Fitting a nanobody to a Megamonas phage tail assembly protein

This site on a phage tail assembly protein from Megamonas poses a problem of mixed chemistry. Hydrophobic side chains lie among charged ones on its helices, and beside them runs a loop whose backbone needs hydrogen-bond partners. A binder has to cover the greasy parts without stranding the polar ones. Every structure and binding outcome here is computed rather than measured.

The target sequence is: MKVILNKGINVNDNIVTEIDLDFDKLTGKDLIAAEKETRHLGDQTPSVLLSMTYQASIVAKIVGVPVDDILALSATDFKKLIAPTASFLLG

The starting nanobody is: EVQLVESGGGLVQAGGSLRLFCAASGFTLSGSAVAWLRQAPGKRREWVALINSDGDTFYADSVKDRFTISRDNAKNTVSLQMNSLKPEDTAIYFCARDESTWSLLWGQGTQVTVSS

Numbering is sequential along each chain, not by an antibody scheme. Each mutant is built on, and compared with, the best design so far, the incumbent.

With T to D at position 101, the binder is predicted to grip the target less tightly. This CDR3 threonine rests against target E35 and V48 and makes backbone hydrogen bonds with S47 and V48. The mutant has no reliable pose, but a carboxylate beside E35 would plausibly be repelled.

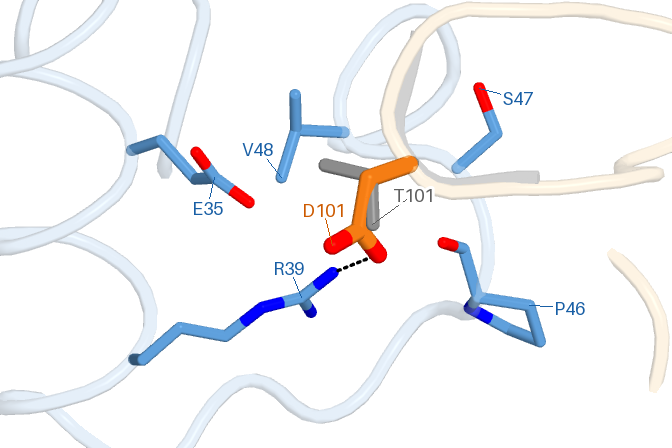
T to D at binder position 101 near target E35, R39 and P46 to V48, with the old side chain gray, the new orange and target residues blue. Here and below, any dashes link polar atoms that lie close in one sampled model; the discussion ignores those that don't recur across predictions.

A to R at position 33, together with L to R at 104, hurts predicted binding. A33 in CDR1 touches target L50, and L104 in CDR3 lies against target L49, L50 and L90. The mutant cannot be placed with confidence. Either arginine would bring charge to a leucine patch, so the blame stays unassigned.

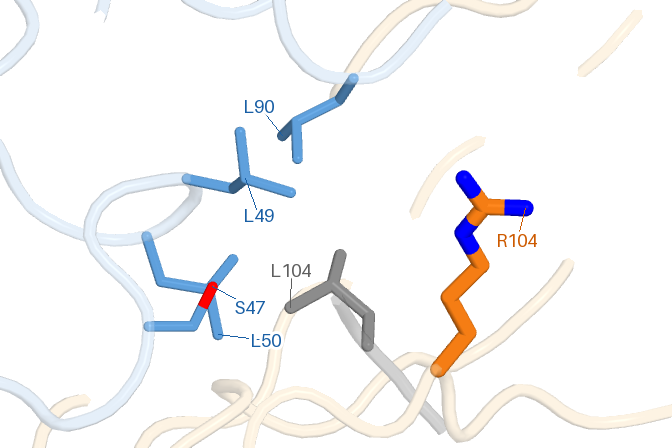
L to R at position 104, overlaid on the earlier pose, with target S47, L49, L50 and L90.

For S to N at position 100 with L to D at 104, predicted affinity declines. S100 in CDR3 hydrogen-bonds to target S47 through backbone. The new pose is uncertain; I suspect the cost of burying aspartate among leucines, though the asparagine may contribute.

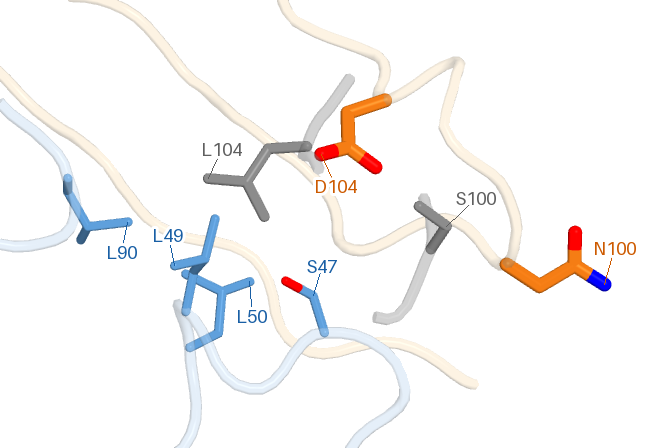
L to D at position 104 and S to N at 100, overlaid on the earlier pose, with target S47, L49, L50 and L90.

The binder bearing A to N at position 33 and T to D at 57 is expected to stick better, and becomes the incumbent. N33 touches target L50 as alanine did, and position 57 in CDR2 has no steady partner before or after. The contacts do not explain the gain.

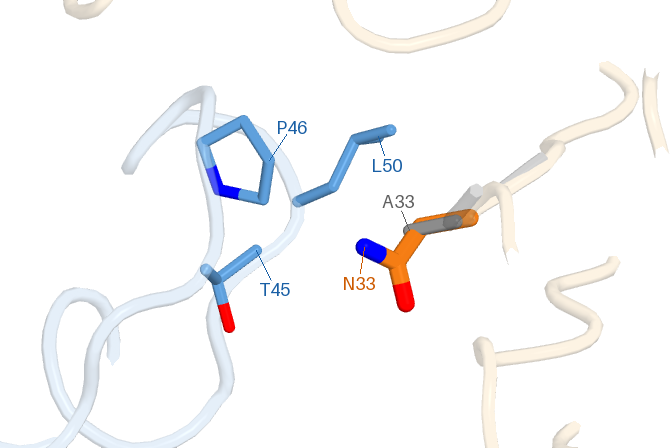
A to N at position 33, with target T45, P46 and L50.

S to T at position 100 and S to L at 103 leave a weaker predicted binder. T100 keeps the backbone bond to target S47, while L103, like the serine, only grazes target S47 and L49. The added bulk finds no new partner, but the cause of the loss is unclear.

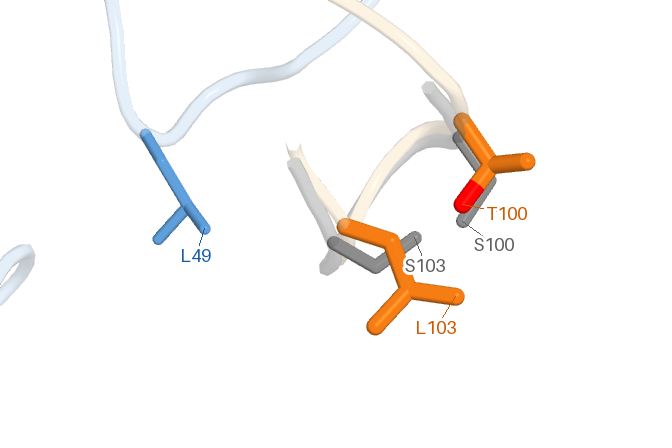
S to T at position 100 and S to L at 103, with target L49.

T to L at position 101 is predicted to weaken binding greatly. No dependable pose replaces threonine's contacts with target E35, S47 and V48. Since both aspartate and leucine lose here, I infer that the close approach to the target loop suits threonine's small, branched shape and perhaps its hydroxyl.

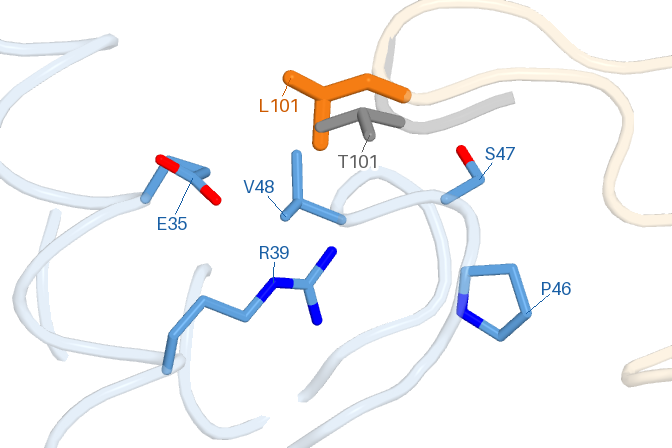
T to L at position 101, with target E35, R39 and P46 to V48.

With R to K at position 97 and S to T at 103, the modelled grip is tighter, and both substitutions are carried forward. Position 97 in CDR3 still only brushes target L50, but 103 goes from a glancing contact to a backbone hydrogen bond with target S47. That bond is a plausible cause, although neither substitution is tested alone.

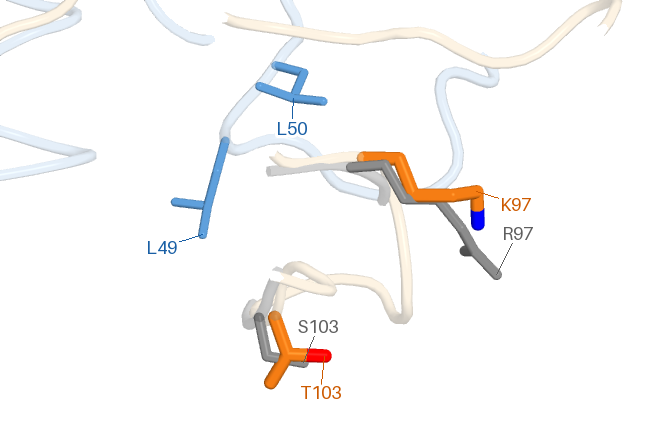
S to T at position 103 and R to K at 97, with target L49 and L50.

F to Y at position 58, with S to R at 100, neither helps nor hurts predicted binding, so the incumbent stays. In CDR2, F58 touches target M52; tyrosine also reaches I82 and A83 and hydrogen-bonds to Q55. R100 keeps the backbone bond to target S47, while binder W47 trades its hydrogen bond to target S87 for packing. The extra contacts bring no net gain, perhaps because the substitutions offset each other.

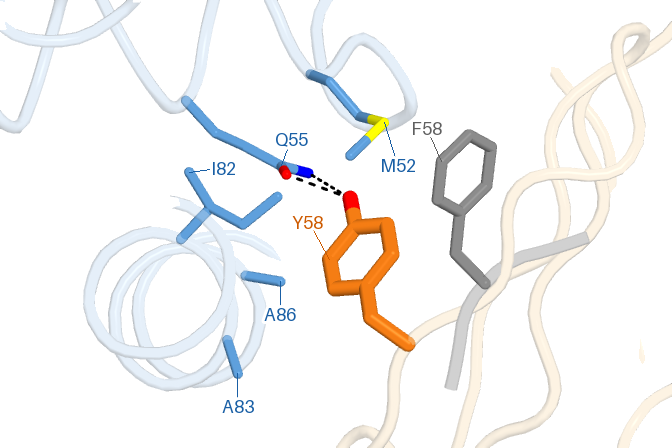
F to Y at position 58, with target M52, Q55, I82, A83 and A86.

For W to H at position 102 with T to N at 103, predicted affinity falls steeply. W102 in CDR3 spans target L31, I32, E35, V48 and Y54, and T103 bonds to S47. The mutant's placement is unreliable. A smaller, more polar ring probably covers that largely hydrophobic surface poorly, but the asparagine may share the cost.

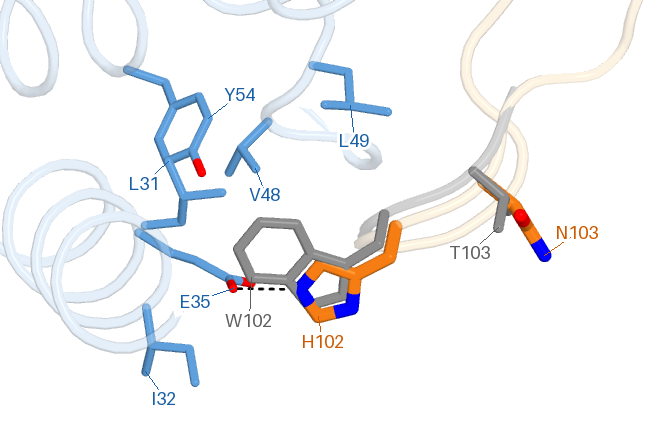
W to H at position 102 and T to N at 103, with target L31, I32, E35, V48, L49 and Y54.

The binder bearing F to L at position 58 is predicted to stick far better, and takes over as incumbent. Leucine leaves target M52 for K79, I82 and A83. Binder D56 now covers M52, and binder D57 gains a backbone hydrogen bond and a salt bridge with K79. Framework K64 no longer sits near that like charge, though binder W102 loses target I32. The smaller side chain seems to let CDR2 settle against the helix.

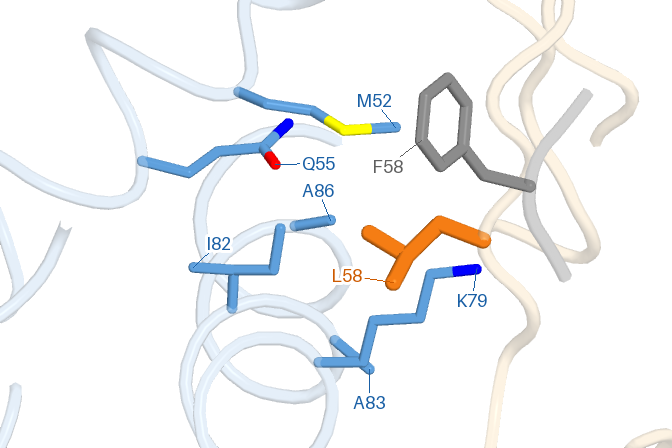
F to L at position 58, with target M52, Q55, K79, I82, A83 and A86.

D to V at position 57 and A to I at 96 leave a much weaker predicted binder. Valine gives up both bonds to target K79 and merely skims it and M52. I96 in CDR3 grazes target L50 and L90, where alanine had no steady contact. The lost charge pair is the likeliest cause, though it is not isolated.

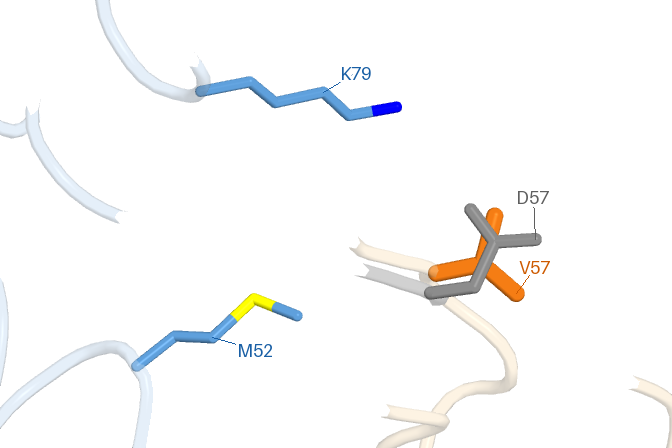
D to V at position 57, with target M52 and K79.

L to N at position 58 is expected to leave binding about unchanged, and leucine stays. Asparagine loses target I82 and A83 but still touches K79 and hydrogen-bonds to its backbone, while binder D57 keeps its hold. Modest size may matter more here than hydrophobicity.

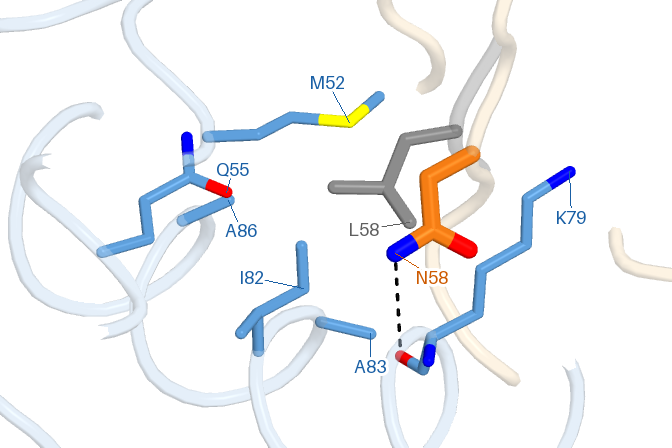
L to N at position 58, with target M52, Q55, K79, I82, A83 and A86.

With D to I at position 56, the modelled grip is about as tight, so the substitution is not kept. Both side chains lie against target M52, which binder N52 now also touches. This CDR2 contact apparently does not depend on charge.

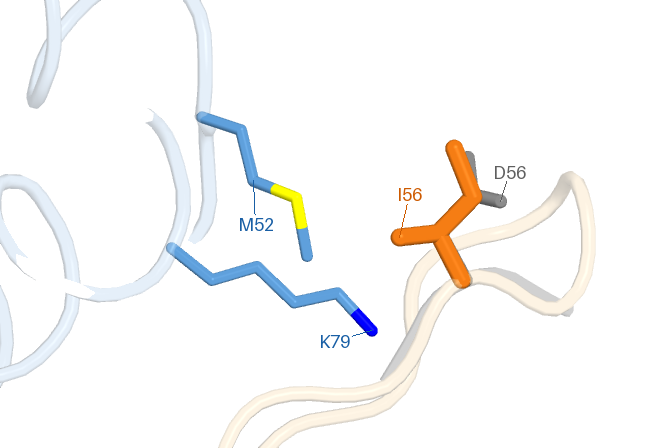
D to I at position 56, with target M52 and K79.

L to R at position 58, with S to D at 100, hurts predicted binding badly. Arginine returns to target M52, binder D56 loses that contact, D57 loses its backbone bond to target K79, and binder K64 again approaches K79. D100 keeps the bond to target S47. This resembles the phenylalanine arrangement, suggesting that large residues at 58 unseat CDR2, although D100 may also cost something.

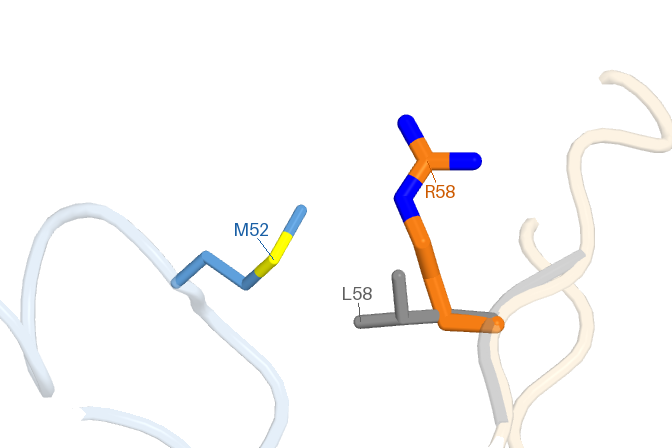
L to R at position 58, with the old binder overlaid on the new pose, and target M52.

For A to L at position 96, predicted affinity hardly moves, and alanine stays. Neither residue makes steady target contact. This tolerance of bulk points further toward valine 57 in the earlier pair, though leucine is not isoleucine.

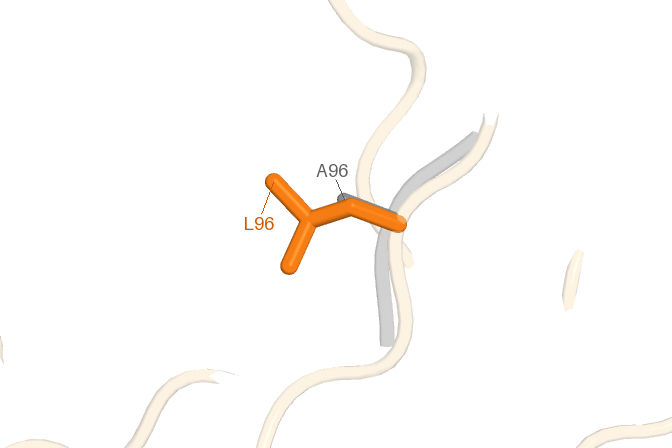
A to L at position 96, with no target residue close enough to draw.

The binder bearing S to I at position 100 is predicted to stick worse than the incumbent. The backbone bond to target S47 survives, while binder D98 loses its own bond to S47. That also happens with asparagine at 58 at no net cost, so the contacts do not fully explain the decline.

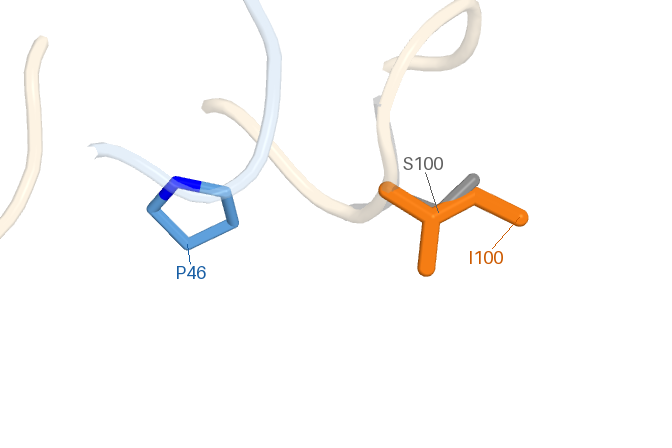
S to I at position 100, with target P46.

The best design overall carries N33, D57, L58, K97 and T103. It has a confidently modelled interface and is predicted to bind far better than the start.

Its sequence is: EVQLVESGGGLVQAGGSLRLFCAASGFTLSGSNVAWLRQAPGKRREWVALINSDGDDLYADSVKDRFTISRDNAKNTVSLQMNSLKPEDTAIYFCAKDESTWTLLWGQGTQVTVSS

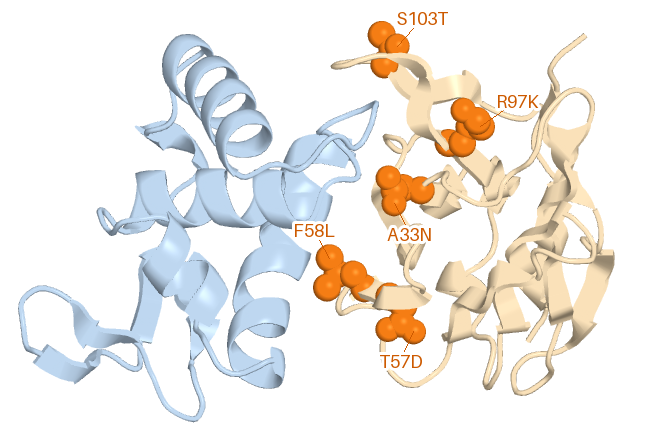
The final complex, with the target pale blue, the binder pale orange and side chains that differ from the start as orange spheres.

The predictions favor a binder that holds both the target's loop and its helices. In CDR3, D98, S100, T101 and T103 hydrogen-bond to the loop around target S47, largely through backbone, and small hydroxyl side chains at 100, 101 and 103 are the best-supported choice. Hydrophobic cover comes from binder W102 over target V48 and Y54, binder L104 against target L50, and framework L37 and W47 along the helix bearing target L90. In CDR2, the predictions favor aspartate at 57 to pair with target K79, and a modest, uncharged leucine or asparagine at 58. Positions 56 and 96 tolerate the hydrophobic replacements tried.

The clearest things to avoid are aspartate or leucine at 101, isoleucine at 100 and a return to phenylalanine at 58. On the weaker evidence of paired substitutions, the predictions also disfavor charge at 104, a smaller ring at 102, arginine at 58 and loss of the acid at 57.